The target was an Lrp/AsnC family transcriptional regulator from a Chloroflexota bacterium.

Target sequence: MTVSLDELDLTIIEALQEDGRTPFDKIASQTGASARTISARVSRLIEEGVIDIIAVVNPERVGYPVLAAVFIETEMAKTKAVAETLAKMPEIAFVSLTSGDPEIYASVRAQSNHALATLMTEKLPCIEGIRRSRMLLVLDVVKAASKWSIPKEPPHV

Starting minibinder sequence: SRERELRLANWLSDQAKDFQAYGFVTEDQAEDIIERVKAVVAEDISEAEFRRKMADILELLLNFAQSN

Co-folded model of the target and the binder:
């Protein structure tokens, strides 16, 4: 369900994407709105599911420097069950169902090459319904998903 | 089962070949990995120990890729 956003909403979102702790009175003074209006808008954006205000952990700084992409081919009837099993594993940072083959894309965060190796050879193969997997070591994250921002101007047409 | 063990061994050997093909490890390093996999396949050990030894070999492959 699409939520309608005005210019004030977009300004609030941008400010909070830069710093989730930005004081509401700072946004108010910059926009000419009252702090009470800013607070109400933020509450609405959260309630409507437009934004979440959360801590974003940098895994490398907390001892999880290893990142891998894992592509998983499943038995047709077992794709959702495999994905749900993966989603419960603490090493799995992301799980999605994809159209086609492979049917699952997952990302793995690990403390070490040993931990990644243990996951791939001892844990993953025990999941019923996996036909094949492919592991790609991620060399660098060029843009994290948390950095996506709302496009401001429509295409020139 | 032995079938699951052989699938894991083949999977790991394929990872080594892919890493070599894309230049992440040398030919000698990939061959070292493949020979280690073959040696473990020839051992008479439990499935749990087999998987643990395969984890050790995969860790070595990853370490090679990071050192190059």
């Amino acid at each position: 369900m699409t939520v309608s956003l005005d210019e004030l909403d977009l300004t609030i979102i941008e400010a909070l994407q830069e710093d989730g702790r930005t004081p509401f009175d700072k946004i108010a003074s910059q926009t000419g709105a009252s702090a009470r209006t800013i607070s109400a808008r933020v509450s609405r954006l959260i309630e409507e599911g437009v934004i979440d205000i959360i801590a974003v952990v940098n895994p490398e700084r907390v001892g999880y420097p290893v990142l891998a992409a894992v592509f998983i081919e499943t038995e047709m009837a077992k794709t959702k069950a495999v994905a749900e099993t993966l989603a419960k594993m603490p090493e799995i940072a992301f799980v999605s169902l994809t159209s086609g083959d492979p049917e699952i894309y997952a990302s793995v965060r690990a403390q070490s090459n040993h931990a990644l190796a243990t996951l791939m050879t001892e844990k993953l193969p025990c999941i019923e319904g996996i036909r094949r997997s492919r592991m790609l070591l991620v060399l660098d994250v060029v843009k994290a998903a948390s950095k996506w921002s709302i496009p401001k101007e429509p295409p020139h047409v | 089962s032995r079938e699951r063990e052989l699938r894991l061994a083949n999977w790991l050997s394929d990872q080594a070949k892919d890493f070599q093909a894309y230049g992440f490890v040398t030919e000698d390093q990939a061959e070292d990995i493949i020979e280690r996999v073959k040696a473990v396949v020839a051992e008479d050990i439990s499935e749990a120990e087999f998987r643990r030894k395969m984890a050790d070999i995969l860790e070595l492959l990853l370490n090679f890729a990071q050192s190059n």

Every structure and binding outcome described here was predicted by computation, and none was measured.

## Candidate 1: positions 58 and 59

Predicted binding by the variant changing leucine 58 and glutamate 59 to alanine trailed far behind that of the starting design, which remained the incumbent. In the binder's third helix, Leu58 had rested against target Ala117, Met120 and Thr121, but Ala58 reached only Ala117. Ala59 still touched target His114, but lacked the glutamate's hydrogen bond to it and its contact with target Asn113.

Binder Met54 and Ala55 also lost contacts with target Thr121, and new contacts from binder Asp56 and Leu62 evidently did not compensate. The shorter side chains probably left the target helix poorly covered, though the cost could not be divided between the changes.

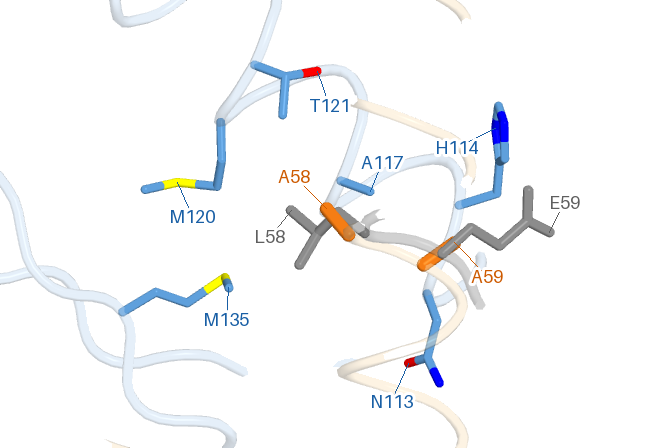
Leucine 58 and glutamate 59 to alanine, with old side chains in gray, new ones in orange, and target Asn113, His114, Ala117, Met120, Thr121 and Met135 in blue. These views use one predicted model apiece and draw its polar contacts as dashes; the text counts only contacts that most of the models share.

## Candidate 2: position 22

The change was tyrosine 22 to glycine, and the predicted effect was a tighter hold on the target. Tyr22, in the binder's first helix, had only grazed target Arg134, and glycine made no lasting contact. The ring appeared dispensable, but the contacts did not explain the gain. This candidate became the incumbent.

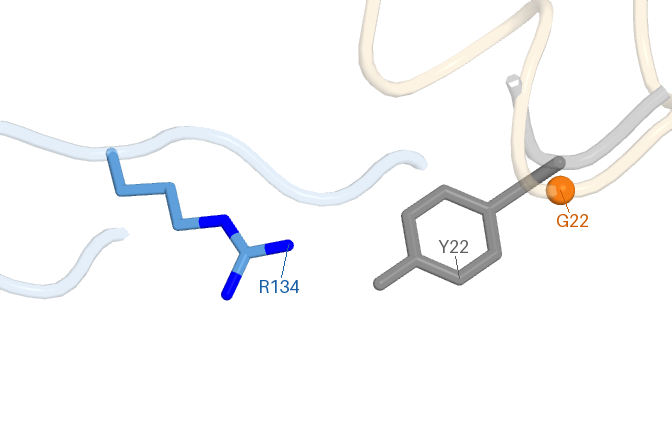
Tyrosine 22 to glycine, beside target Arg134.

## Candidate 3: position 51

For the arginine 51 to proline variant, the computed verdict was an improved binder. Pro51, in the binder's third helix, kept the backbone hydrogen bond to target Thr121 and the packing against target Glu122. The arginine's hydrogen bond to the Thr121 backbone disappeared, as did a contact between binder Trp11 and target Met135. Proline restricts its own backbone, so it may have steadied the remaining interactions. The change was carried forward.

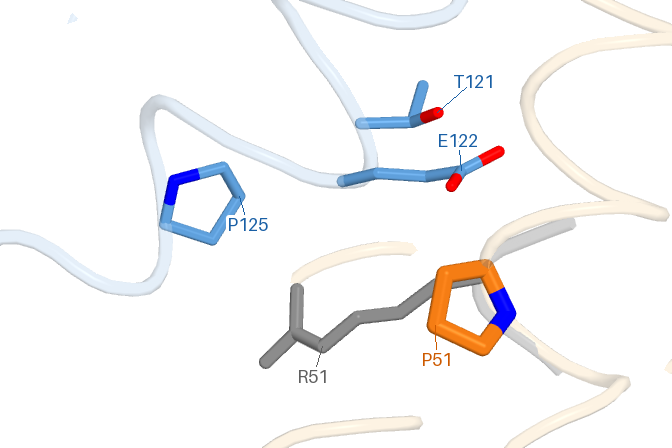
Arginine 51 to proline, with target Thr121, Glu122 and Pro125.

## Candidate 4: positions 18 and 24

With aspartate 18 to glutamate and phenylalanine 24 to alanine in place, the binder was predicted to outperform the incumbent. Glu18, in the binder's first helix, preserved the salt bridge to target Arg134 and also packed against that residue, plausibly through its extra methylene group. In the binder's loop, Ala24 gave up the phenylalanine's contact with target Leu139. Neither change was tried alone, so neither could claim the gain, and both entered the incumbent.

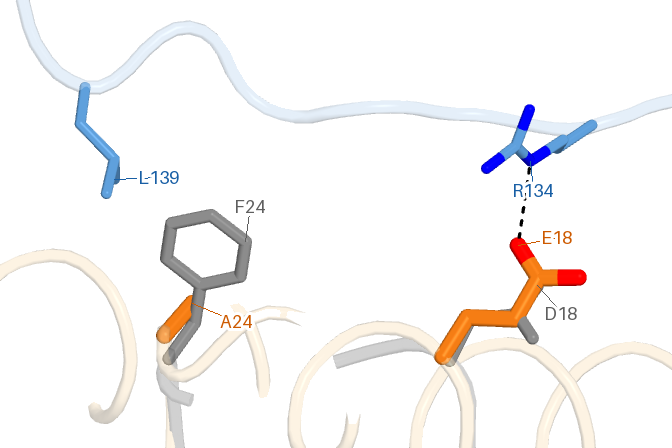
Aspartate 18 to glutamate and phenylalanine 24 to alanine, with target Arg134 and Leu139.

## Candidate 5: position 58

The leucine 58 to proline variant was expected to bind far less avidly than the incumbent and was dropped. The leucine had covered target Ala117, Met120 and Thr121, whereas the variant could not be placed reliably on the target. Proline lacks the amide hydrogen that a helix interior needs. Lying deeper in the third helix than position 51, it probably disturbed the helix as well as removing the leucine's packing.

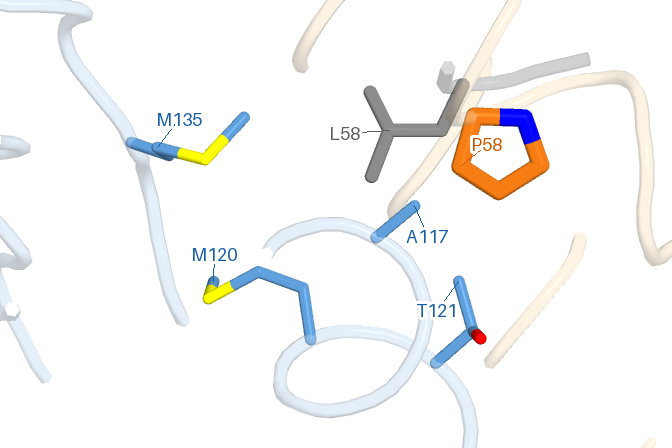
Leucine 58 to proline, with target Ala117, Met120, Thr121 and Met135.

## Candidate 6: position 65

Modelled binding by the alanine 65 to aspartate variant fell far short of the incumbent's. Ala65, late in the binder's third helix, had brushed target Leu137 and Leu139. Aspartate pressed against Leu137, while binder Phe19 lost its contact with that leucine. A carboxylate is costly to shield from water, which probably made it a poor match for this nonpolar patch. Alanine stayed.

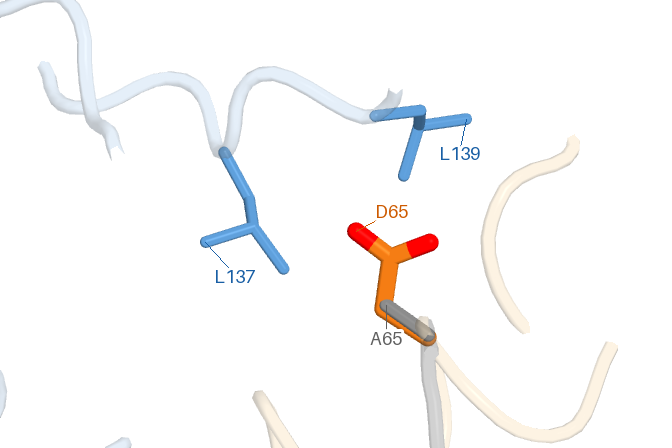
Alanine 65 to aspartate, near target Leu137 and Leu139.

## Candidate 7: position 12

Changing leucine 12 to valine left the predicted hold neither tighter nor looser. Leu12, in the binder's first helix, had no persistent target contact, and valine only skimmed target Thr121. Binder Trp11 regained its contact with target Met135 without apparent benefit, and the incumbent stood.

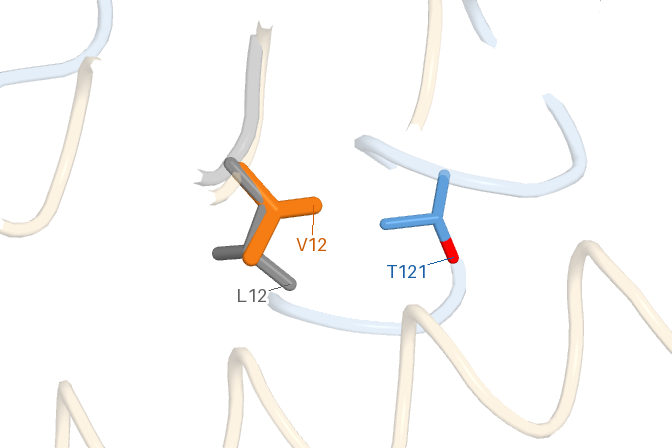
Leucine 12 to valine, near target Thr121.

## Candidate 8: position 55

The computed verdict on alanine 55 to glycine was a roughly equivalent binder. The alanine, in the third helix, had packed against target Ala117, while glycine instead made a backbone hydrogen bond to target Thr121. The two interactions may have offset each other. The change was not kept.

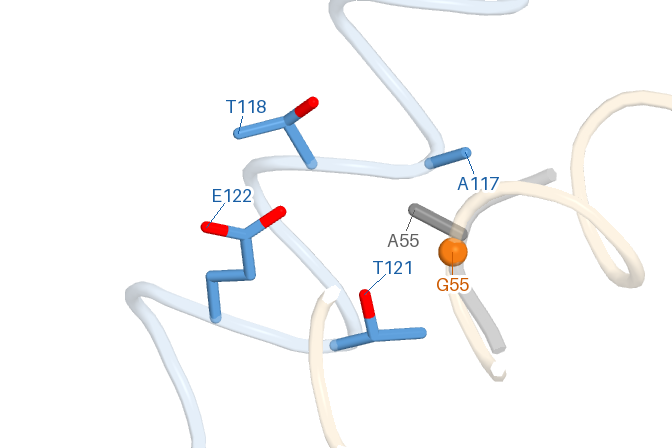
Alanine 55 to glycine, with target Ala117, Thr118, Thr121 and Glu122.

## Candidate 9: position 52

With arginine 52 changed to glutamate, the binder about matched the incumbent in the prediction. Both side chains at this third-helix position made only glancing contact with target Glu122, which may explain why reversing the charge mattered so little. Arginine was retained.

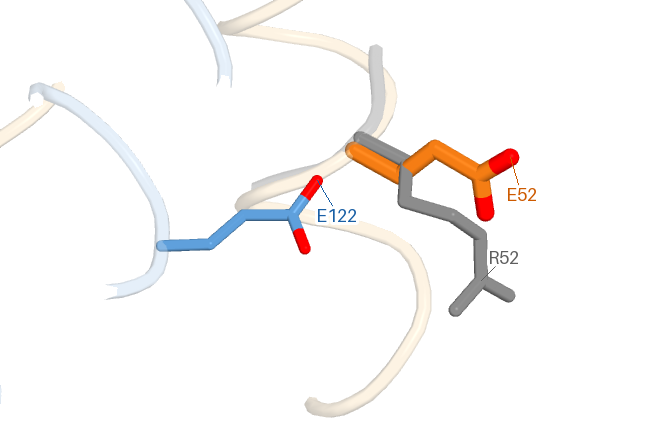
Arginine 52 to glutamate, near target Glu122.

## Candidate 10: position 51

The proline 51 to glutamate variant was predicted to bind less avidly than the incumbent. The backbone hydrogen bond to target Thr121 and the packing against target Glu122 faded to marginal contacts, and binder Met54 also lost Thr121. Greater flexibility may have contributed, along with repulsion from Glu122 that neither proline nor the original arginine would have faced. Proline stayed.

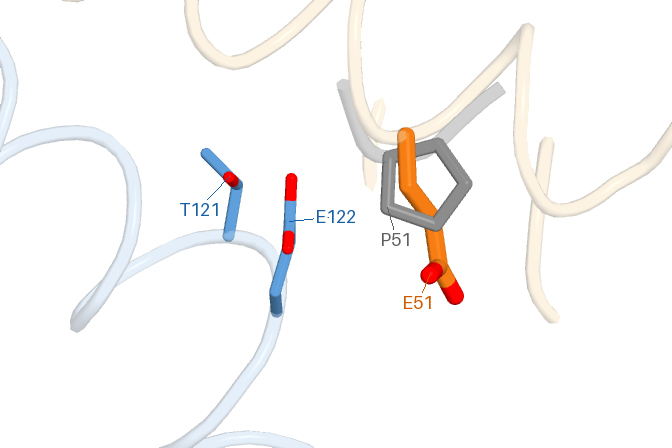
Proline 51 to glutamate, with target Thr121 and Glu122.

## Candidate 11: position 62

Predicted binding by the leucine 62 to lysine variant trailed the incumbent's by a wide margin. Leu62, in the binder's third helix, had nestled among target Asn113, Leu116 and Leu137. No trustworthy bound arrangement emerged with lysine, so its contacts were unknown. This largely hydrophobic site probably could not accommodate a charge, and the change was discarded.

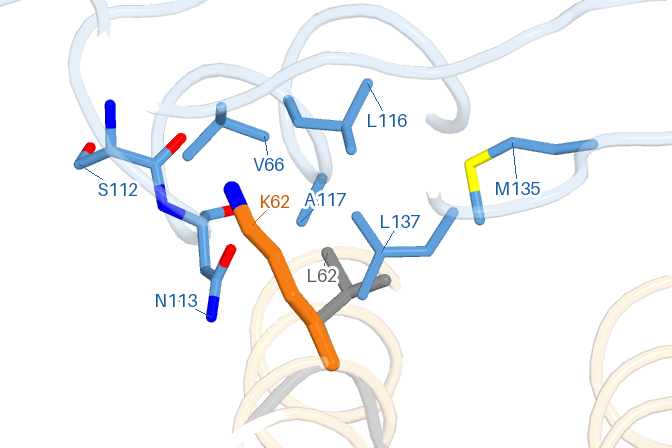
Leucine 62 to lysine, overlaid on the earlier design's pose, with target residues including Asn113, Leu116, Met135 and Leu137.

## Candidate 12: position 11

The change was tryptophan 11 to phenylalanine, and the modelled hold on the target stayed about the same. Phe11, in the binder's first helix, still lay against target Met120, but packed on target Ser133 where tryptophan had made hydrogen bonds. Binder Gln15 and Glu18 gained packing against target Met135 and Leu136, respectively, while binder Phe19 lost Met135. The indole's hydrogen bonds thus seemed replaceable, at least with an aromatic ring still present. The incumbent kept tryptophan.

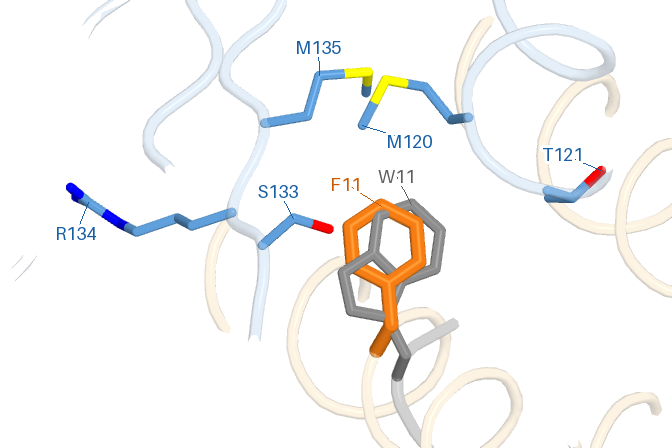
Tryptophan 11 to phenylalanine, with target Met120, Thr121, Ser133, Arg134 and Met135.

## Candidate 13: positions 12 and 43

Leucine 12 to valine together with glutamate 43 to glutamine gave a binder predicted to be about equivalent to the incumbent. As before, valine grazed target Thr121 and binder Trp11 picked up target Met135. Position 43, in a binder loop, made no sustained target contact with either side chain. Neither change was adopted.

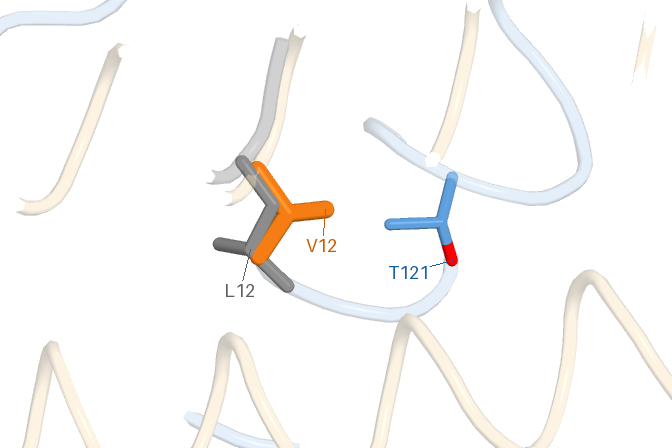
Leucine 12 to valine, beside target Thr121.

## Candidate 14: positions 15 and 51

With glutamine 15 to methionine and proline 51 to glutamine in place, the binder was predicted to underperform the incumbent. Gln15, in the binder's first helix, had hydrogen-bonded to the backbone of target Met135. Methionine packed against that residue instead, and binder Phe19 lost contact with it.

Binder Gln51 scarcely reached target Thr121 and Glu122, and binder Met54 lost Thr121. This echoed glutamate at position 51 without the charge, suggesting that losing proline itself mattered, although the two changes could not be separated. Both were dropped.

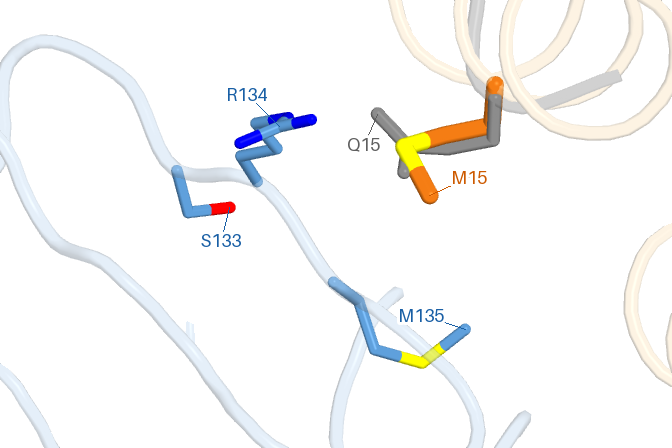
Glutamine 15 to methionine, with target Ser133, Arg134 and Met135.

## Candidate 15: positions 5 and 57

The variant with glutamate 5 to methionine and isoleucine 57 to valine was expected to bind about as well as the incumbent. These positions, in the binder's first and third helices, had no stable target contact before or after, consistent with the neutral result. The incumbent stood.

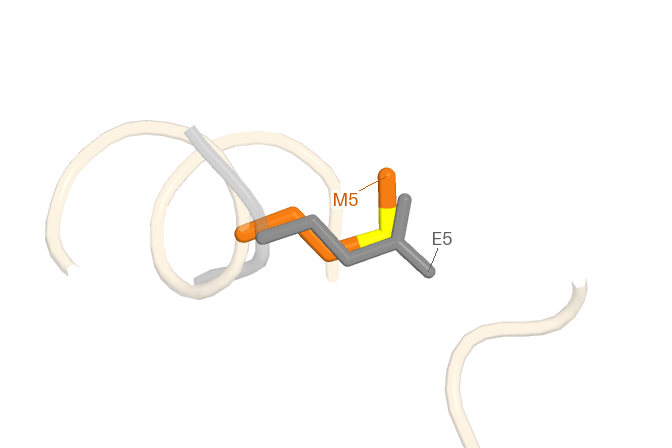
Glutamate 5 to methionine, with no target residue close enough to draw.

## Candidate 16: positions 31 and 35

Computed binding by the variant changing glutamate 31 and glutamate 35 to arginine resembled that of the incumbent. Both positions lay in the binder's second helix and did not engage the target with either charge, so the reversals were probably too remote to matter. They were not carried forward.

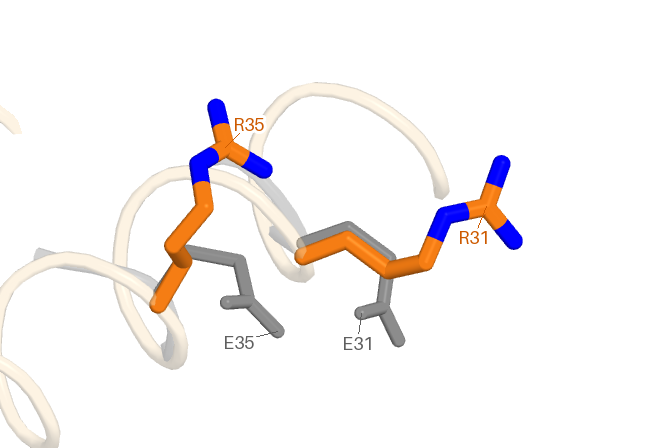
Glutamate 31 and glutamate 35 to arginine, with no target residue near enough to show.

## Candidate 17: position 19

Changing phenylalanine 19 to leucine made the predicted hold far looser. From the binder's first helix, Phe19 had spanned target Met135 and Leu137, but leucine kept steady contact with neither. The hydrogen bond from binder Gln15 to the Met135 backbone also vanished. Hydrophobicity alone seemed insufficient here, and the ring's reach and flat surface probably mattered. Phenylalanine stayed.

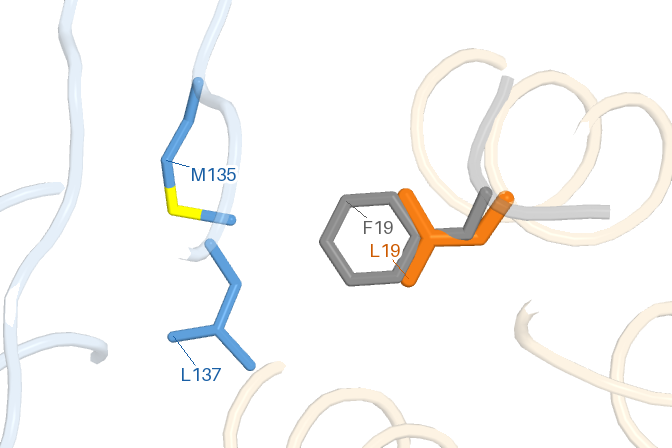
Phenylalanine 19 to leucine, with target Met135 and Leu137.

## The final design and what the predictions favored

The best design was candidate 4, which carried tyrosine 22 to glycine, arginine 51 to proline, aspartate 18 to glutamate and phenylalanine 24 to alanine. It was predicted to bind far better than the starting design, and its interface was modelled with confidence.

Final sequence: SRERELRLANWLSDQAKEFQAGGAVTEDQAEDIIERVKAVVAEDISEAEFPRKMADILELLLNFAQSN

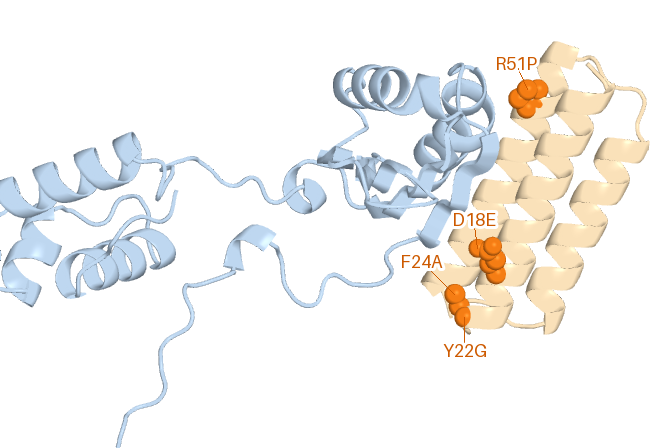
The final complex, with the target in pale blue, the binder in pale orange, and side chains that differ from the start as orange spheres.

The predictions favored a binder that used its third helix mainly to cover the target's helical surface from Asn113 to Glu122. Nonpolar leucines at binder positions 58 and 62 appeared central, and proline was the best residue tried at 51, beside target Thr121 and Glu122. Binder Leu8, Met54 and Ala55 added packing, while binder Glu59, Asn63 and Gln66 hydrogen-bonded to target His114 or Asn113, though these polar residues were never tested singly.

Along the target strand from Ser133 to Leu137, the favored first helix presented phenylalanine at 19 and an aromatic ring, tryptophan or phenylalanine, at 11. Glutamine at 15 bonded to the target backbone and glutamate at 18 paired with target Arg134, but support for both came only from paired changes.

The predictions argued against a charge at binder position 62 or 65, proline at 58, leucine at 19, glutamate at 51, and trimming 58 and 59 together. They preferred glycine to tyrosine at 22 and were largely indifferent to the changes tried at 5, 12, 31, 35, 43, 52, 55 and 57.